Target, a cupin domain protein from Mycobacteriaceae: MNGTGTGSVGDEESLSIGQWWRILVSGRPHQIIGDDPANPYLLRWFLVPRNPILNVYRHRFCQSDPSVPHDHPWHFASIVIHGRYREVGQHRTVVRGPGSVAFRRASSRHRVELLGQPVTTVILTGPRCRSWGFWCPRPAGPPAFVPWKQFGSGGCGEYTASPAPTTRSTTA

Starting design, a 64-residue minibinder: DDEPKLYIRRYKLDSDSDSDDESDYLIVYSMRPAGSDKLVIAPPWMVDDVLNTGDKENIVVENV

The binder's second strand pairs with the target's strand at Ile32 and Gly34. Its helix lies against the target's His70, Trp74, Trp132 and Trp148, and one loop reaches the target helix carrying Gln19 and Arg22.

All structures and changes in binding here are computed, and none has been checked by measurement. Each variant is compared with the baseline, the best design so far. Mutated residues belong to the binder, and the residues they contact belong to the target.

## Variant 1

Q: Is S23Q/L51D predicted to bind more strongly or more weakly than the baseline?

A: More weakly. Loop residue Ser23 packs against Ile23 and makes a backbone hydrogen bond to Arg28; glutamine keeps neither. In the helix, aspartate gives up Leu51's contact with Gly10. The binder's Asp21 also loses its partners. Either mutation could be responsible, and both are dropped.

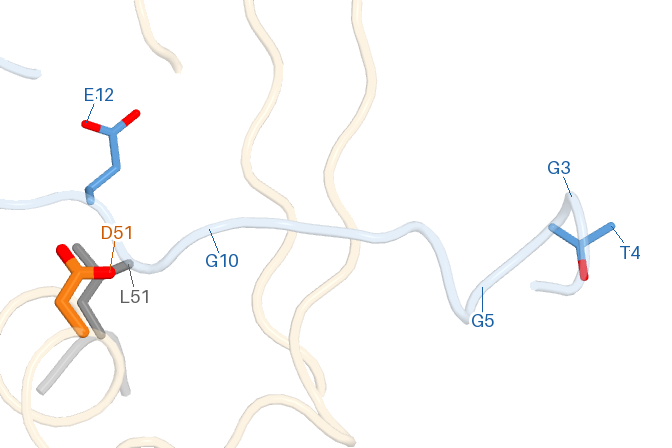
L51D near the target's Gly10 and Glu12, with the old side chain gray, the new one orange and target residues blue. Only one of the repeated predictions is pictured each time, with dashes for its possible hydrogen bonds; the text goes by what most predictions agree on, which may be fewer bonds.

## Variant 2

Q: Which way does predicted binding move with I27R?

A: Upward. This strand position keeps its backbone pairing with Ile32, while arginine adds hydrogen bonds to the backbones of Glu13 and His30. Its longer reach may help, though these bonds are not proven to be the cause. I27R joins the baseline.

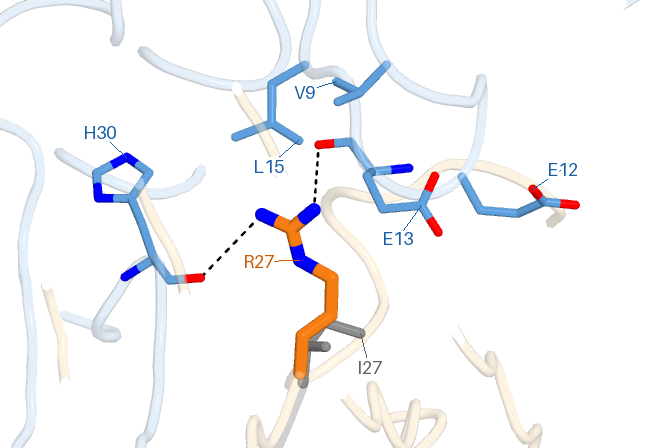
I27R with the target's Glu12, Glu13 and His30.

## Variant 3

Q: Is modelled binding preserved, improved or reduced by W45Y?

A: Preserved. From the helix, Trp45 packs against His70, His72, Pro73, Trp74 and Trp132. Tyrosine keeps all but His70 and hydrogen-bonds to Asp71's backbone, apparently an even trade. Tryptophan stays.

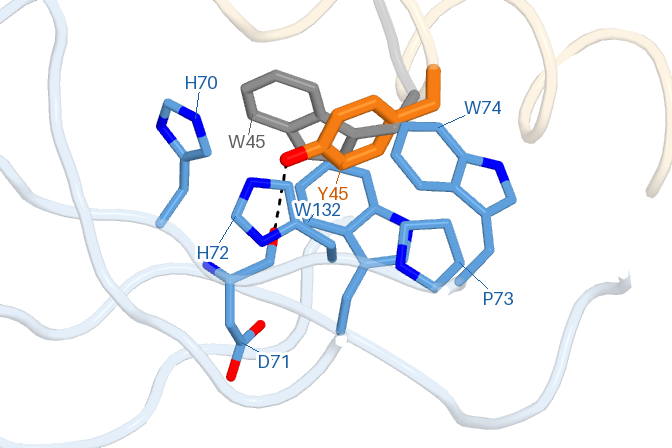
W45Y among the target's His70, Asp71, Trp74 and Trp132.

## Variant 4

Q: Were the binder to carry E22H/I59M, how would we expect it to fare?

A: On par with the baseline. Histidine rests against Leu15 as the loop's glutamate does, and strand position 59 only grazes Glu13 either way. Neither mutation is kept.

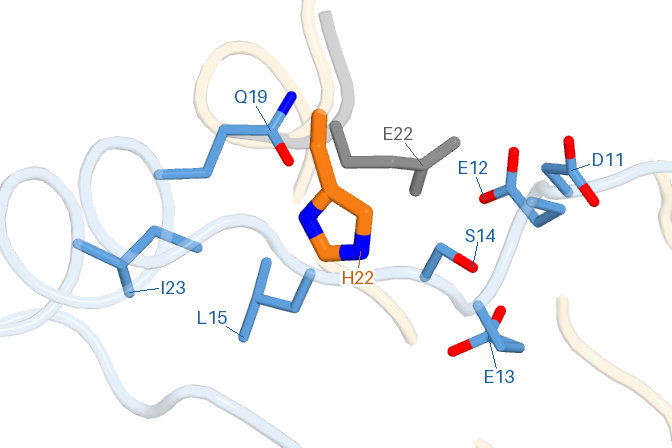
E22H beside the target's Leu15.

## Variant 5

Q: What is W45Q predicted to do to binding?

A: Enhance it. Glutamine still packs against Pro73, Trp74 and Trp132, and replaces tryptophan's packing on His70 with a hydrogen bond. A slimmer, polar side chain may suit a pocket that mixes rings with polar groups. W45Q is carried forward.

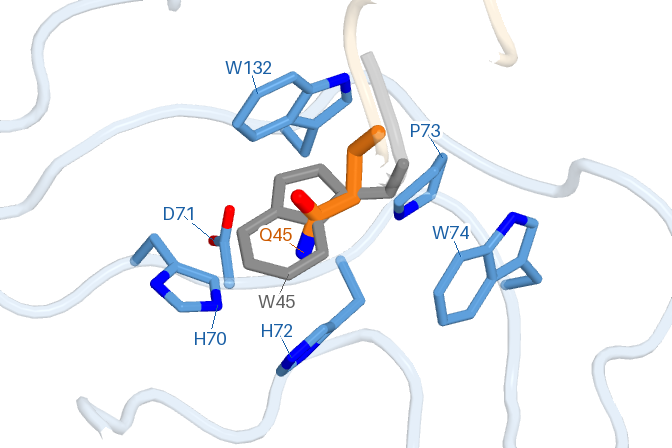
W45Q with the target's His70, Pro73, Trp74 and Trp132.

## Variant 6

Q: Does Q45L lose or gain predicted affinity?

A: It loses affinity. Leucine packs against His72, Pro73, Trp74 and Trp132 but cannot hydrogen-bond to His70. Since the two side chains are similar in size, glutamine's polar tip probably matters. Gln45 stays.

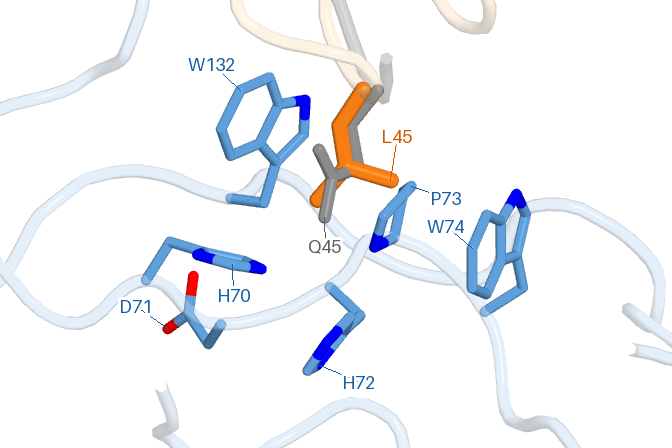
Q45L among the target's His70, His72, Trp74 and Trp132.

## Variant 7

Q: Is R27L a stronger or a weaker binder in the model?

A: Neither; it is about equivalent. Leucine keeps the pairing with Ile32 and loses the hydrogen bond to His30's backbone. That bond and the positive charge thus look dispensable, and the contacts do not explain arginine's earlier advantage over isoleucine. Arg27 remains.

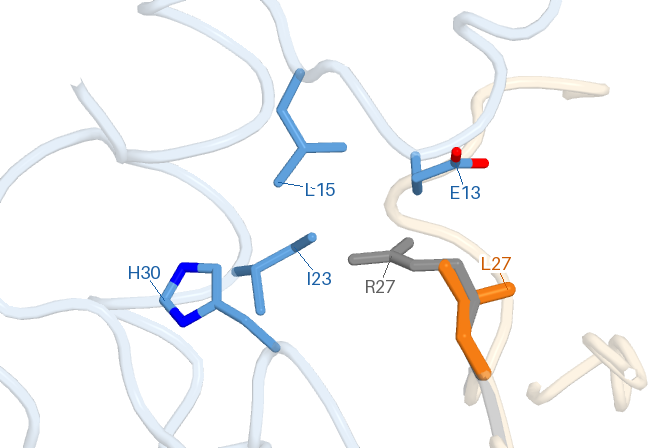
R27L near the target's Leu15 and His30.

## Variant 8

Q: Which way does computed binding move with D21V?

A: It stays flat. Valine gives up Asp21's hydrogen bond to Gln19 and salt bridge with Arg22. Such loop contacts may be worth little because water competes for them. The baseline is unchanged.

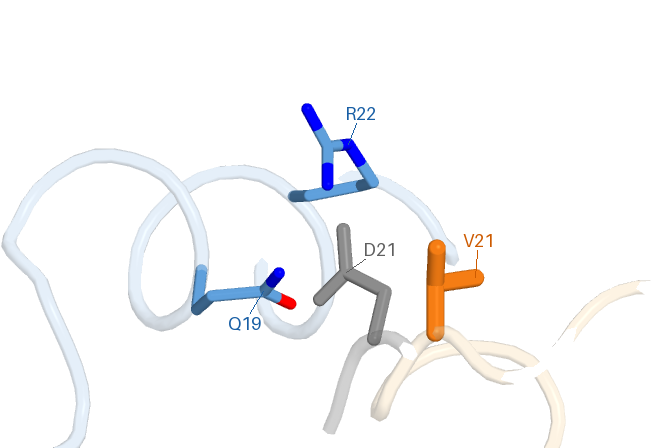
D21V beside the target's Gln19 and Arg22.

## Variant 9

Q: Does K56R preserve, improve or reduce predicted binding?

A: It preserves it. Loop residue Lys56 has no lasting partner, whereas arginine hydrogen-bonds to Gly5's backbone and touches Thr6 and Gly7. This glycine-rich end of the target is probably too flexible to reward them. Lysine stays.

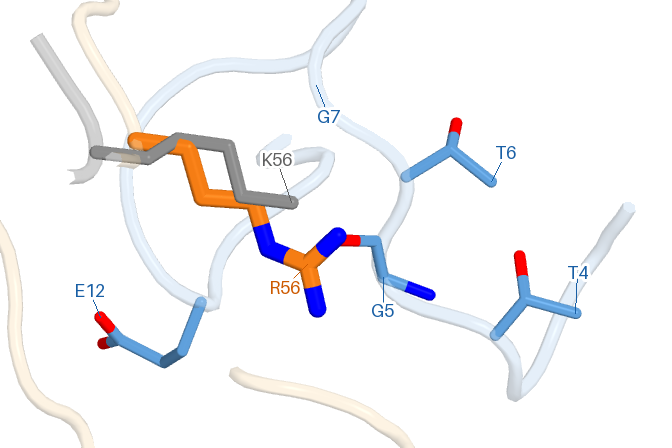
K56R with the target's Gly5, Thr6 and Gly7.

## Variant 10

Q: How would a binder carrying V47P be expected to fare?

A: Far worse than the baseline. Proline packs against Gln31 and Ile33, which valine only brushes, but the binder's neighbouring Asp48 loses its salt bridge with Arg44. Lacking a backbone amide hydrogen, proline plausibly distorts the helix. Val47 stays.

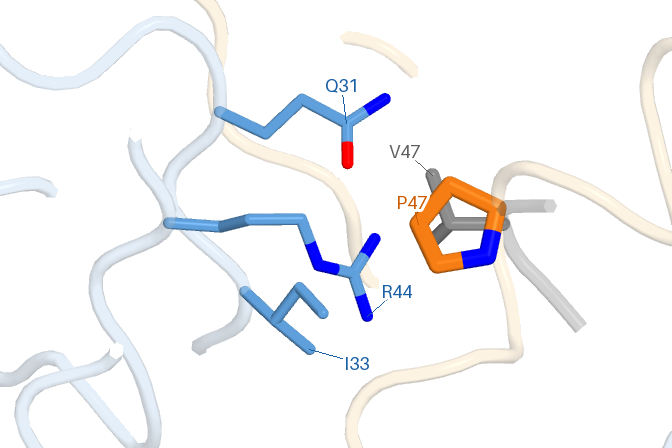
V47P with the target's Gln31, Ile33 and Arg44.

## Variant 11

Q: What is L13I/Q45Y expected to do to binding?

A: Diminish it. Isoleucine keeps the loop's contact with Arg28. Tyrosine retains the His70 hydrogen bond and adds one to Asp71's backbone, yet the binder shifts on the target. That bond to His70 evidently guarantees nothing. Tyrosine's bulk may be the cost, but L13I could contribute, and both are dropped.

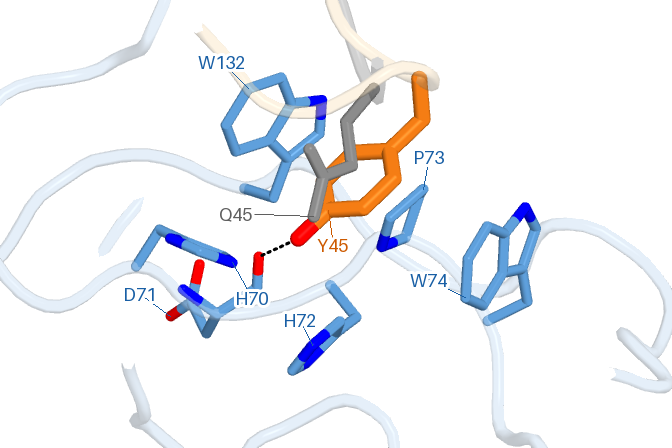
Q45Y among the target's His70, Asp71, Trp74 and Trp132.

## Variant 12

Q: Does L26W lose or gain modelled affinity?

A: Neither. Tryptophan keeps this strand position's packing against Arg28 and Ile32 and adds Pro29. There seems to be room for the ring but little reward. Leu26 remains.

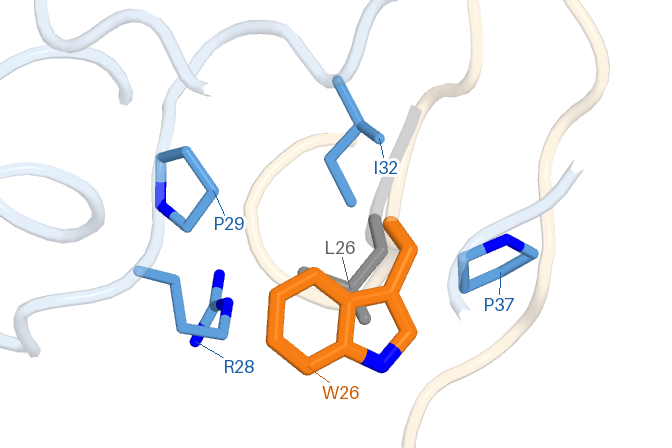
L26W against the target's Arg28, Pro29 and Ile32.

## Variant 13

Q: Does R27G make a stronger or a weaker predicted binder?

A: A weaker one. The pairing with Ile32 survives, but the His30 hydrogen bond goes and the binder settles differently. Leucine loses that bond harmlessly, so the likelier cause is glycine's flexibility loosening the strand. Arg27 stays.

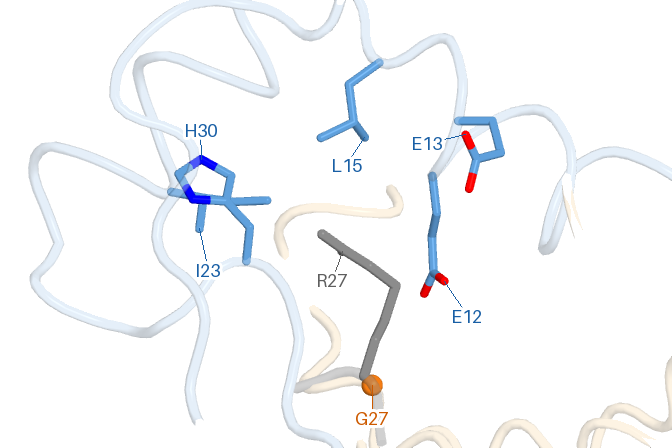
R27G near the target's Leu15 and His30.

## Variant 14

Q: In which direction does P4A/S23A move predicted binding?

A: Upward. Ala4, in a loop, keeps proline's packing against Trp148 and Lys149 and gains a backbone hydrogen bond with Lys149, plausibly because alanine has the amide hydrogen proline lacks. Ala23 retains serine's contacts and also nestles against Gln19 and Arg22. Credit cannot be divided, and both enter the baseline.

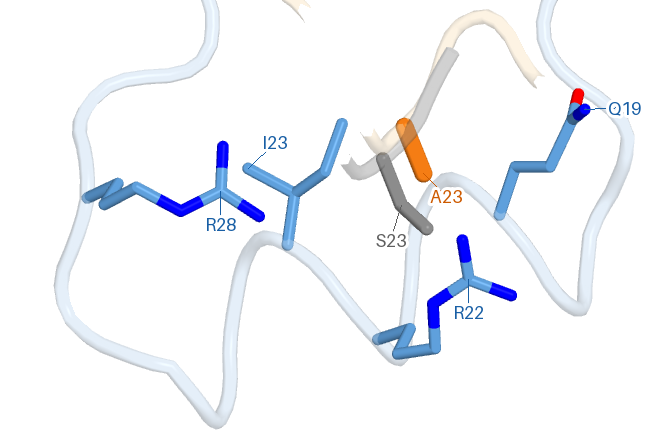
S23A with the target's Gln19, Arg22, Ile23 and Arg28.

## Variant 15

Q: Is computed binding preserved, improved or reduced after A42L?

A: Reduced. Ala42, in the loop before the helix, scarcely meets Ile33 and Tyr41. Leucine reaches Phe134 and Phe151, but the binder's Met31 loses those same rings, suggesting that one side chain crowds out the other. Alanine stays.

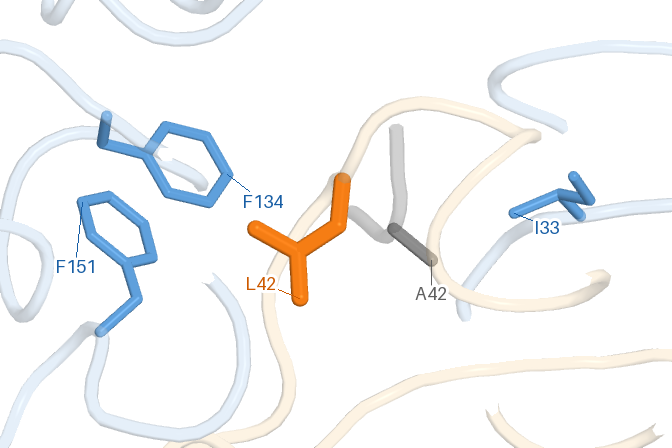
A42L with the target's Ile33, Phe134 and Phe151.

## Variant 16

Q: With D49Y/L51Y in its helix, how would we expect the binder to fare?

A: Worse than the baseline. Tyr49 packs against Arg128, Trp132 and Trp148 but forfeits aspartate's salt bridge with Arg128 and hydrogen bond to Trp132. Tyr51 touches Glu13 and Arg50, as leucine does. The lost polar bonds are the likelier cause, though neither mutation is tested alone. Both are dropped.

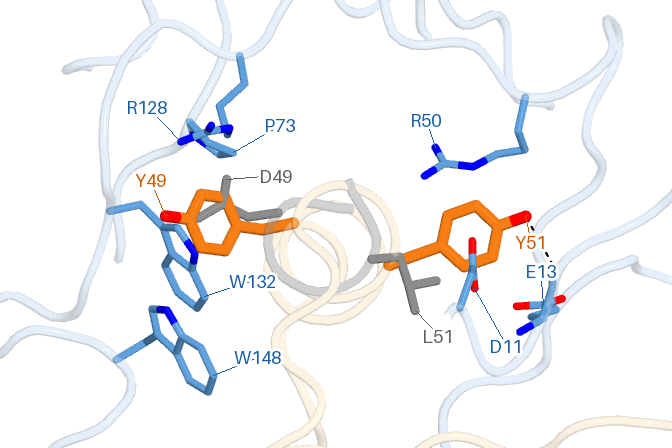
D49Y/L51Y with the target's Glu13, Arg50, Arg128 and Trp132.

## Variant 17

Q: What is L13Q/P43E predicted to do to binding?

A: Diminish it greatly. Leu13 packs against Arg28, and Pro43, just before the helix, against His70, Trp132 and Phe134. Neither replacement holds a contact, and the binder shifts. A charge probably suits that aromatic patch poorly, but L13Q may share the blame. Neither is kept.

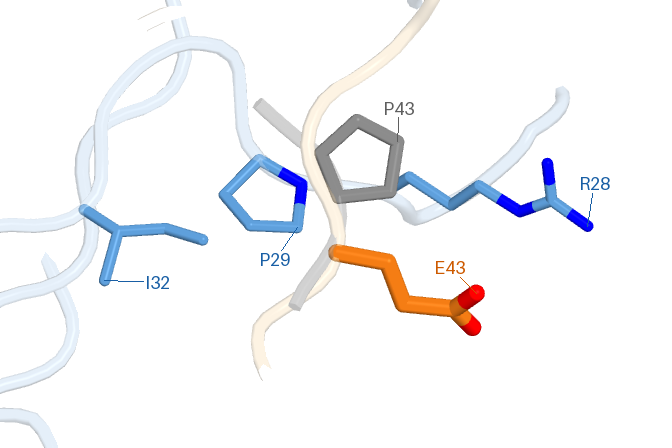
P43E, with the old binder laid onto the new pose, near the target's Arg28, Pro29 and Ile32.

## What this target wants

The best design is variant 14, carrying P4A, S23A, I27R and W45Q. It is predicted to bind far better than the start, with a confidently modelled interface.

Final design: DDEAKLYIRRYKLDSDSDSDDEADYLRVYSMRPAGSDKLVIAPPQMVDDVLNTGDKENIVVENV

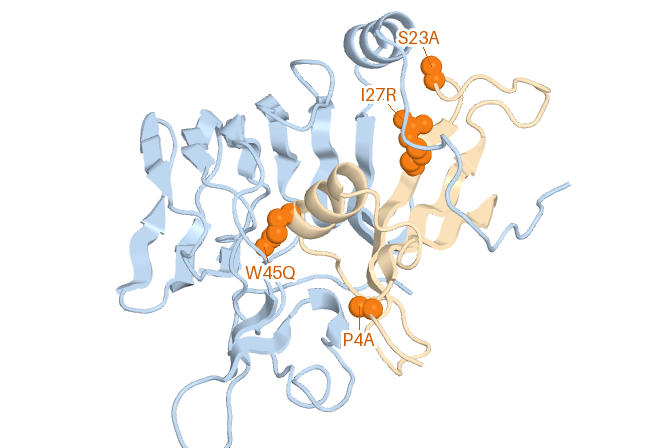
The final complex, with the target pale blue, the binder pale orange and side chains that differ from the start as orange spheres.

The predictions favor a binder whose strand pairs with the target's Ile32 and Gly34 through positions 27 and 29, with arginine or leucine at 27. At 45 they favor slim, polar glutamine, which meets the target's His70, Trp74 and Trp132.

On evidence from paired mutations only, they also favor alanines at binder positions 4 and 23, proline at 43 against the target's aromatic patch, and aspartate at 49 facing its Arg128.

They disfavor glycine at 27, proline at 47, and leucine at 42 or in place of Gln45. Binder positions 21, 22, 26, 56 and 59 tolerate the substitutions tried, and extra contacts alone do not ensure stronger predicted binding.